Side-chain edits to a minibinder against a Clostridium thermarum ATP cone domain

The starting design is a 91-residue helical minibinder that lays its second and third helices against a helix of its target, an ATP cone domain-containing protein from Clostridium thermarum. All structures here are computed, and every reported effect rests on a calculated assessment of the interface, with nothing measured.

Target sequence: MKVIKKDRSIQDFDLRKTVLSIERASDDSNESINESDAENIANSITRELNKLGINMIESYKIKDIIIKVLQELGFNGLANIYARGSKQ

Starting design: MNEQERELAALLEKAEKLYEEKGKEVREAQARGEDAKALKDALFNELLDIMFEARRVMKKYPTNSPEAKRLMKEAYEVYDKAADEFPQHPV

Here is the predicted structure of the unmutated complex.
Amino acid sequence: MKVIKKDRSIQDFDLRKTVLSIERASDDSNESINESDAENIANSITRELNKLGINMIESYKIKDIIIKVLQELGFNGLANIYARGSKQ
Amino acid sequence: MNEQERELAALLEKAEKLYEEKGKEVREAQARGEDAKALKDALFNELLDIMFEARRVMKKYPTNSPEAKRLMKEAYEVYDKAADEFPQHPV
Repeated sequence: MKVIKKDRSIQDFDLRKTVLSIERASDDSNESINESDAENIANSITRELNKLGINMIESYKIKDIIIKVLQELGFNGLANIYARGSKQ
Repeated sequence: MNEQERELAALLEKAEKLYEEKGKEVREAQARGEDAKALKDALFNELLDIMFEARRVMKKYPTNSPEAKRLMKEAYEVYDKAADEFPQHPV
């Protein structure tokens, strides 16, 4: 899957980089996540992306999907931190 | 230095050496005008392995000393430096 950034550059989507960024964001919150949480988050992101059935997506839509996944799994504080931070 | 700190220090050294050596390879390929995608992919695959292992070491022990936290922060700085220097764009 390819990601279209705001500056119109195109990158490969890297789930491992995404998981690391989520874990780093959790260090700044009161919502600690463990390896099982990280695995569930990664699997849920993958399922949501697969539902779209597309091979290219804008980066803000991936960010929205990540925030949605975090909220659905009960990580609302982390979702707020991730929404404000955009390090990728 | 406790066991956690020794493990983190070893991982930091590994990350620094990896960045120095593979980062040099990427810079040289880019300077020649070559496609460095495979070299960048290898660099980040190994760096991510190190970052996730360092995080496991942070969680393996009941508490994290100030030195352990500093070592983890330094490991992130190596990763961040690599990510800033070698963005993976298909351009």

At the center, binder Leu48, Met51, Phe52 and Tyr79 surround target Leu20. Leu48 also meets target Arg16 and Lys17, Phe52 reaches Arg16 and Val19, and binder Phe44 lies against Lys17. Salt bridges ring this patch, joining binder Lys37 to target Asp12, Asp49 to Arg16, Arg55 to Glu23 and Asp27, and Asp80 to Arg24. Binder Arg55 and Lys59 also hydrogen-bond to the target backbone at Glu23 and Ile33, respectively, and the binder's C-terminal loop reaches target Gln11 and Lys17. This is the initial working design, the best so far, against which variants are compared.

The first variant carries R56P in binder helix 2, where Arg56 only grazes target Glu35. Predicted affinity decreases sharply. Proline makes no lasting target contact, and the Lys37 salt bridge, the Phe44 contact and the Arg55 backbone hydrogen bond all disappear. Proline lacks the amide hydrogen a helix needs, so it probably distorts the main binding helix.

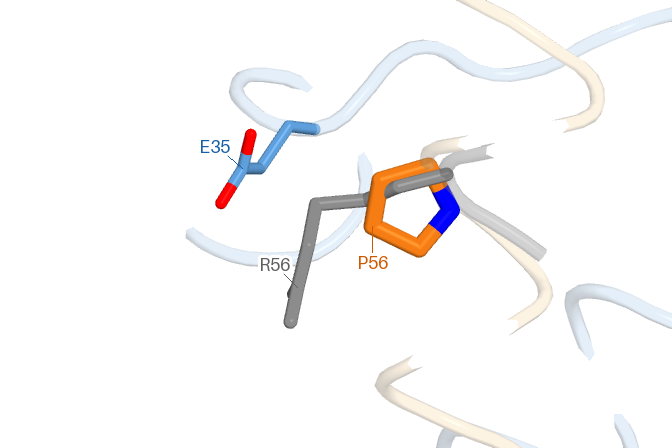
R56P near target Glu35, with the old side chain gray, the new one orange and target residues blue. Dashes in these pictures mark polar contacts in a single prediction; the description keeps to bonds found in a majority of the models.

P90Y changes a residue in the binder's C-terminal loop that has no stable contact with the target. The edit is predicted to be neutral. Tyr90 settles against target Asp14 and Lys17, but a contact on a presumably mobile tail may be worth little. The working design keeps proline.

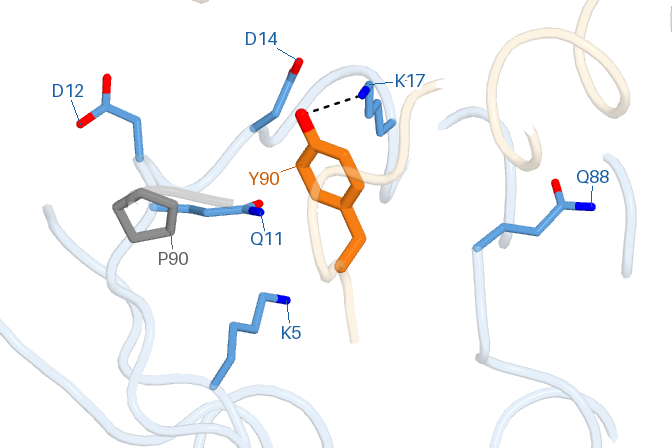
P90Y, with the old binder laid onto the new pose, among target residues including Asp14 and Lys17.

L48W enlarges the helix 2 leucine that touches target Arg16, Lys17 and Leu20. The calculation shows no real preference. Tryptophan keeps Lys17 and Leu20 but leaves Arg16, and the pose shifts. Binder Phe52 gains Lys17, Arg55 gains Leu20 and Lys59 pairs with Glu23, while the Phe44 contact and the Lys37 and Asp49 salt bridges go. The rearrangement appears to be an even trade, and leucine stays.

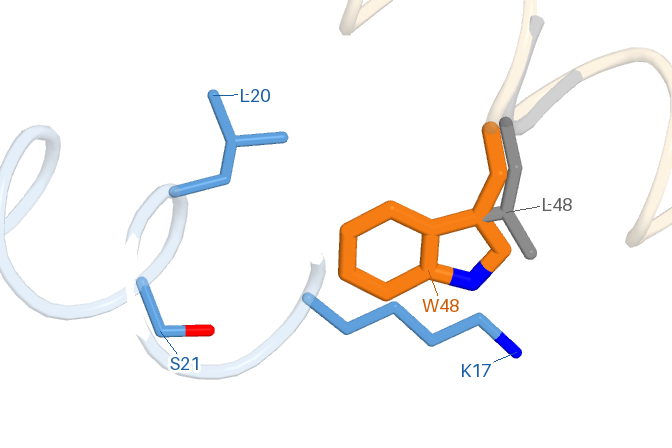
L48W, with the old binder laid onto the new pose, beside target Lys17, Leu20 and Ser21.

In binder helix 3, Y76W replaces a tyrosine resting against target Arg24. The modelled interface deteriorates markedly. Tryptophan reaches Leu20 as well as Arg24, but the pose moves, separating binder Phe44 from Lys17 and Phe52 from Val19 and breaking the Arg55 backbone hydrogen bond. The larger ring may wedge helix 2 out of its preferred position.

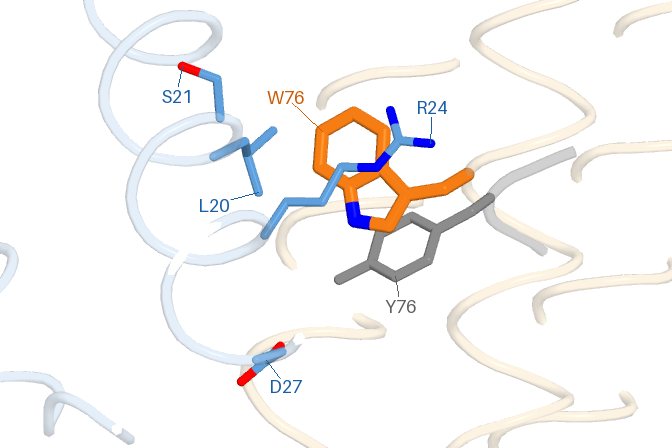
Y76W with target Leu20, Ser21, Arg24 and Asp27.

R56M puts an uncharged side chain in place of the binder arginine that brushes target Glu35. This variant underperforms in silico. Methionine touches Glu35 just as lightly. Binder Lys59 exchanges its hydrogen bond to Ile33 for a salt bridge with Glu23, and the Phe44 contact and Arg55 backbone bond are lost. Since methionine suits a helix, arginine itself seems to contribute something, possibly including attraction to this acidic part of the target.

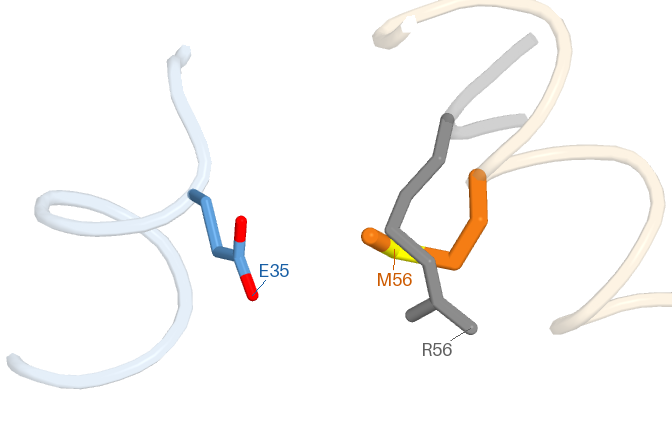
R56M beside target Glu35.

F52L trims the helix 2 ring that covers target Arg16, Val19 and Leu20. Predicted affinity is essentially unchanged. Leucine retains Arg16 and Leu20 and gives up Val19. Binder Arg55 now meets Leu20, and Lys59 reaches Glu23 and Glu35, while the Lys37 salt bridge, Phe44 contact and Arg55 backbone bond drop out. A smaller hydrophobic residue apparently suffices when its neighbors adjust, though the edit is not carried forward.

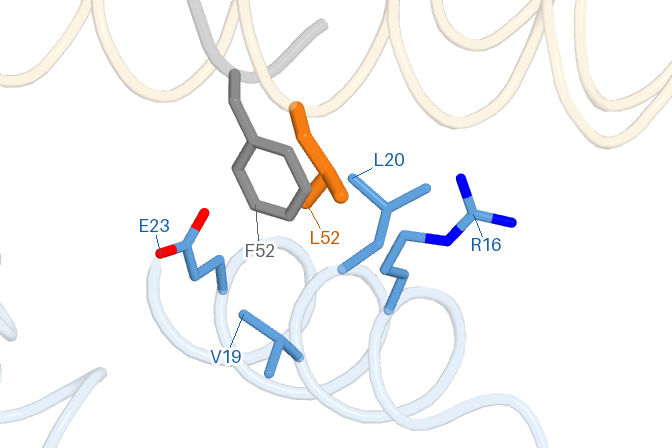
F52L with target Arg16, Val19, Leu20 and Glu23.

L48E introduces a negative charge where binder Leu48 contacts target Arg16, Lys17 and Leu20. The calculation disfavors it. Glutamate still touches Lys17, but loses the others and sits close to the like charge of target Asp14. Binder His89 gains a backbone hydrogen bond to Lys5, while the Phe44 contact and the Arg55 and Lys59 bonds to the target backbone vanish. Despite the basic neighbors, repulsion and lost hydrophobic cover probably dominate.

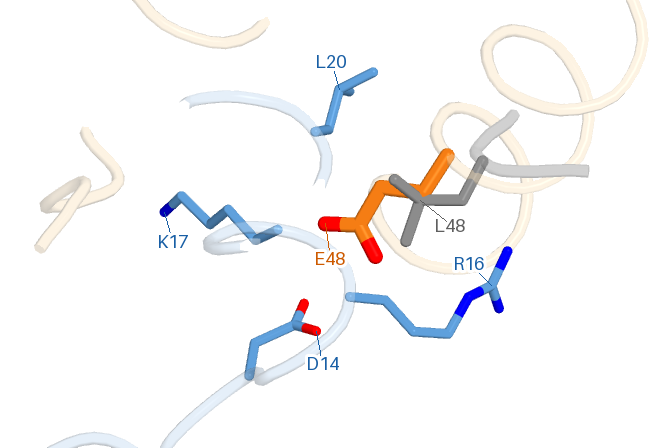
L48E among target Asp14, Arg16, Lys17 and Leu20.

Q88Y alters the binder's loop glutamine, which hydrogen-bonds to target Lys17. The modelled interface neither improves nor deteriorates. Tyrosine lies against target Gln11 and Asp12 instead, seemingly exchanging a polar contact for packing of similar value. Glutamine is retained.

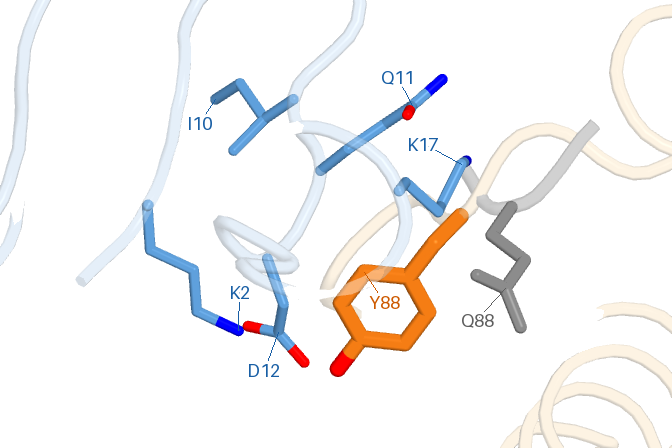
Binder edit Q88Y with target residues including Gln11, Asp12 and Lys17.

N45H replaces the helix 2 asparagine that hydrogen-bonds to target Arg16. The effect is predicted to be neutral. Histidine also bonds to Arg16, which suggests that either hydrogen-bond acceptor serves here. The working design stays as it is.

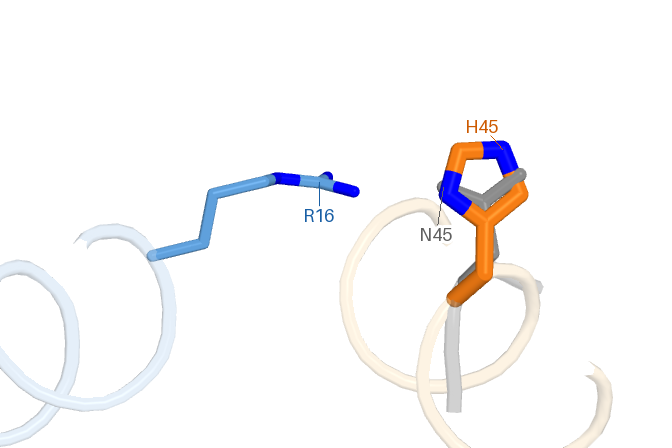
N45H next to target Arg16.

L48F places a phenyl ring at the binder position where leucine meets target Arg16, Lys17 and Leu20. It is strongly disfavored by the calculation. The complex can no longer be modelled with confidence, so no new contacts can be described. The rigid ring may fit poorly, but size alone cannot be the reason, since the larger tryptophan is tolerated with a shift in pose.

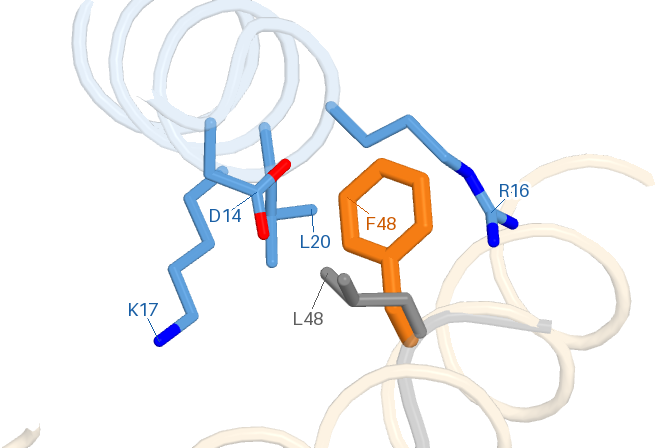
L48F, with the variant laid onto the earlier design's pose, among target Asp14, Arg16, Lys17 and Leu20.

Y79L shortens the helix 3 tyrosine that lies against target Leu20. Predicted affinity decreases. Leucine only skims Leu20; binder Tyr76 picks up a contact there, and Phe44 loses Lys17. Thinner cover over Leu20 may contribute to the loss in this design.

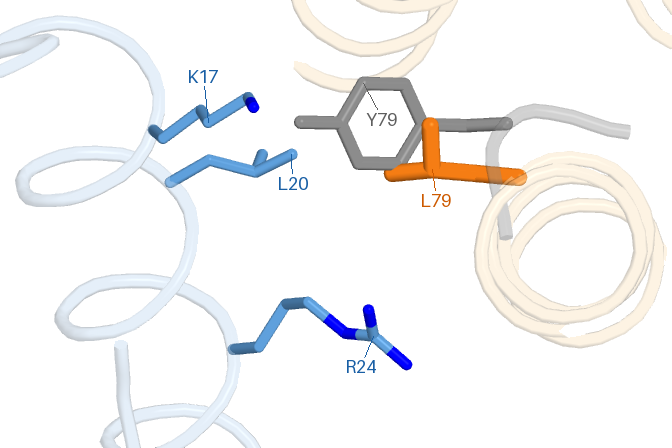
Y79L with target Lys17, Leu20 and Arg24.

In the binder's tail, H89Y replaces a histidine resting on target Gln11. The variant performs on a par with the working design in silico. Tyrosine spreads across target Val3, Lys5, Gln11, Phe13 and Lys17, with hydrogen bonds from its backbone to Gln11 and to the backbone of Asp14. Binder Pro87 also bonds to Gln11, while Phe44 leaves Lys17. The contacts do not explain why so much added surface brings no predicted gain, and histidine stays.

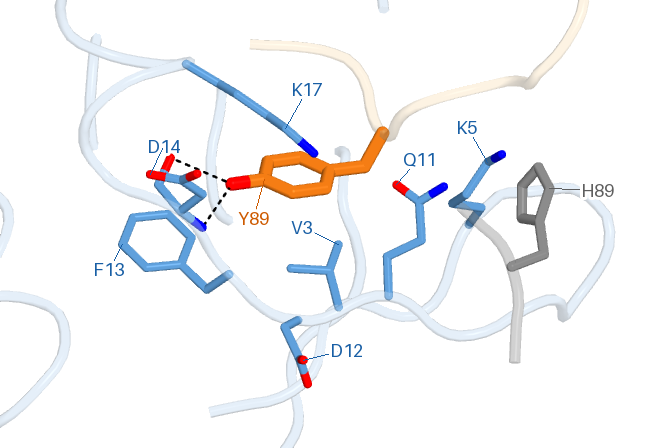
H89Y, with the old binder laid onto the new pose, among target residues including Val3, Lys5, Gln11, Phe13 and Lys17.

R56K keeps the positive charge of the binder arginine at the edge of target Glu35. The edit is predicted to be deleterious. Lysine makes no persistent target contact, and the rest of the interface looks the same. Charge alone therefore seems insufficient. With proline, methionine and lysine all disfavored, arginine's reach or its support of the helix may matter, though its faint contact does not account for the preference.

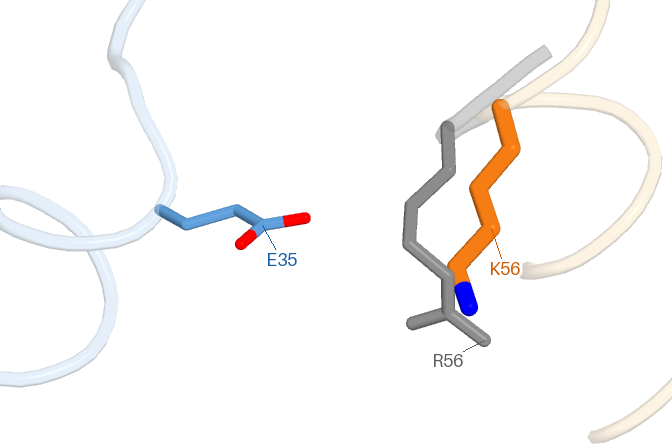
R56K near target Glu35.

F44Y adds a hydroxyl to the helix 2 ring that sits against target Lys17. Predicted affinity holds roughly level. Tyrosine instead contacts and hydrogen-bonds to target Asp14. Binder Lys59 pairs with Glu23 and Tyr76 reaches Leu20, but Leu48 loses Lys17, and the Lys37 salt bridge and Arg55 backbone bond go. These changes appear to cancel, and phenylalanine remains.

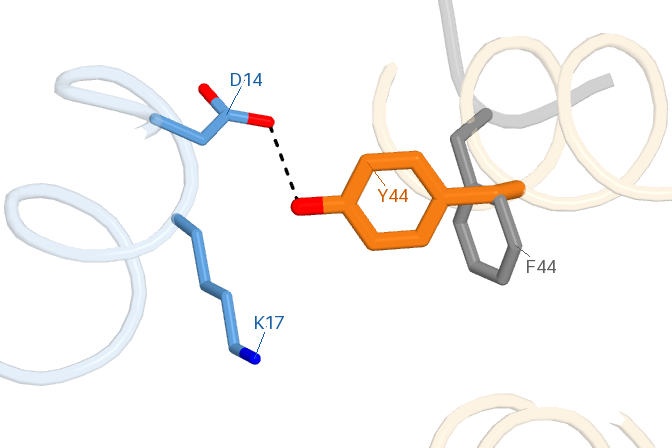
F44Y between target Asp14 and Lys17.

K40L makes a hydrophobic substitution in binder helix 2, at a lysine with no sustained target contact. The modelled interface improves, and this variant becomes the working design. Leucine makes no sustained contact either, but the tail engages further: binder Pro87 bonds through its backbone to target Gln11, and His89 meets Phe13 and hydrogen-bonds to the Asp14 backbone. The Arg55 and Lys59 bonds to the target backbone are lost. The effect is presumably indirect, perhaps through packing within the binder that helps position the tail.

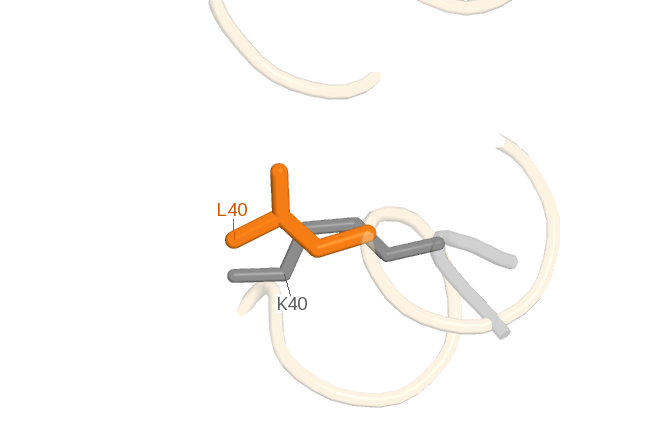
K40L, with no target residue close enough to be drawn.

On this background, P87G replaces the binder's loop proline, whose backbone hydrogen-bonds to target Gln11. Predicted affinity increases, and the working design now carries both K40L and P87G. Glycine keeps the Gln11 bond while the tail rearranges. Binder His89 leaves Phe13 and moves its backbone bond from Gln11 to Lys5, Pro90 settles against Lys17 and Ser21, and Gln88 loses its packing against Lys17 while retaining a hydrogen bond. Glycine allows backbone angles that proline forbids, which probably lets the tail follow the target surface more comfortably.

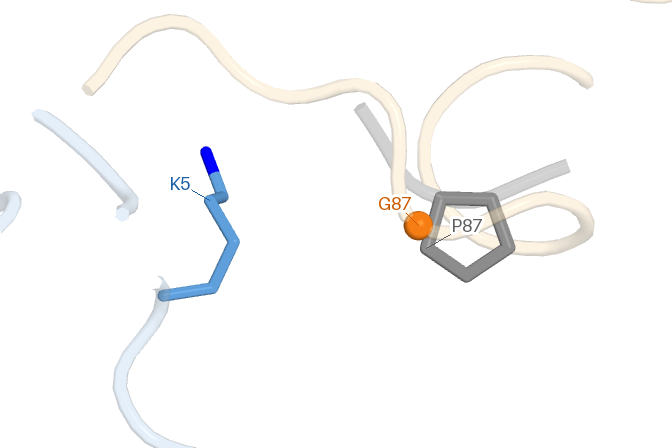
P87G with target Lys5.

Y79I puts a beta-branched side chain in place of the binder tyrosine covering target Leu20. The calculation finds little difference, so tyrosine is kept. Isoleucine lightly touches Leu20 and Arg24, and binder Gln88 gains a backbone hydrogen bond to Lys17. Leucine here also loosens the Leu20 contact yet is disfavored. Because the two edits are made on different backgrounds, either side-chain shape or the rearranged tail could explain the contrast.

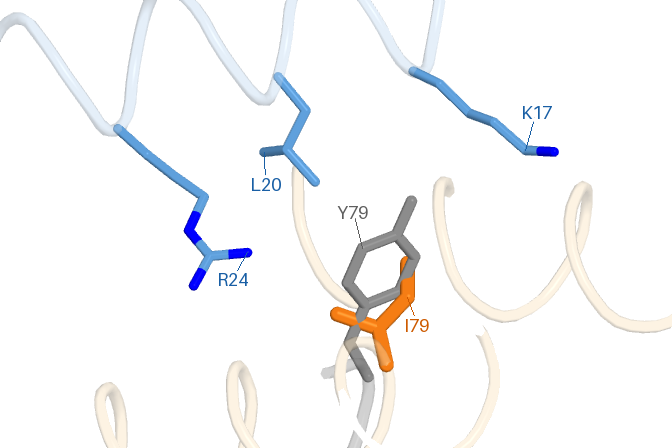
Y79I with target Lys17, Leu20 and Arg24.

The best design overall carries K40L and P87G. It substantially outperforms the starting design in silico, and its interface is modelled with confidence.

Final design: MNEQERELAALLEKAEKLYEEKGKEVREAQARGEDAKALLDALFNELLDIMFEARRVMKKYPTNSPEAKRLMKEAYEVYDKAADEFGQHPV

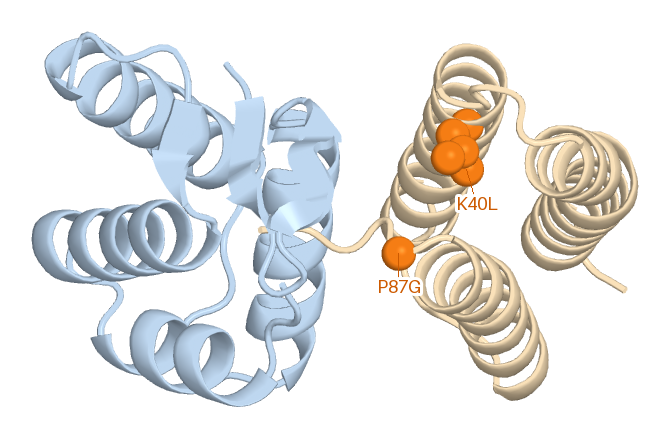
The whole final complex, with the target pale blue, the binder pale orange and the side chains that differ from the start as orange spheres.

The predictions favor a hydrophobic center on target Leu20 and the adjacent Arg16, Lys17 and Val19, supplied by binder Phe44, Leu48, Met51, Phe52 and Tyr79. Position 48 is selective: leucine suits it, and tryptophan is tolerated only with a change of pose. Position 52 accepts leucine, 44 accepts tyrosine, and 79 accepts isoleucine in the improved design. Around the center, the best model pairs binder Lys37 and Arg55 with target Asp12, Glu23 and Asp27, and binder Asp49, Asp80 and Asp84 with target Arg16, Arg24 and Lys87, respectively. These pairs are not tested directly, nor is the like-charge approach of binder Asp41 to target Asp12.

The calculations also favor leucine at binder position 40 and glycine at 87, with the tail bonding to target Gln11, Lys5 and Lys17 and ending with Val91 against Phe13 and Ile62. Tyrosine at 88, 89 or 90 of the starting tail brings no predicted gain. The changes they disfavor are glutamate or phenylalanine at 48, tryptophan at 76, leucine at 79 in the starting design, and every tested replacement of Arg56, above all proline.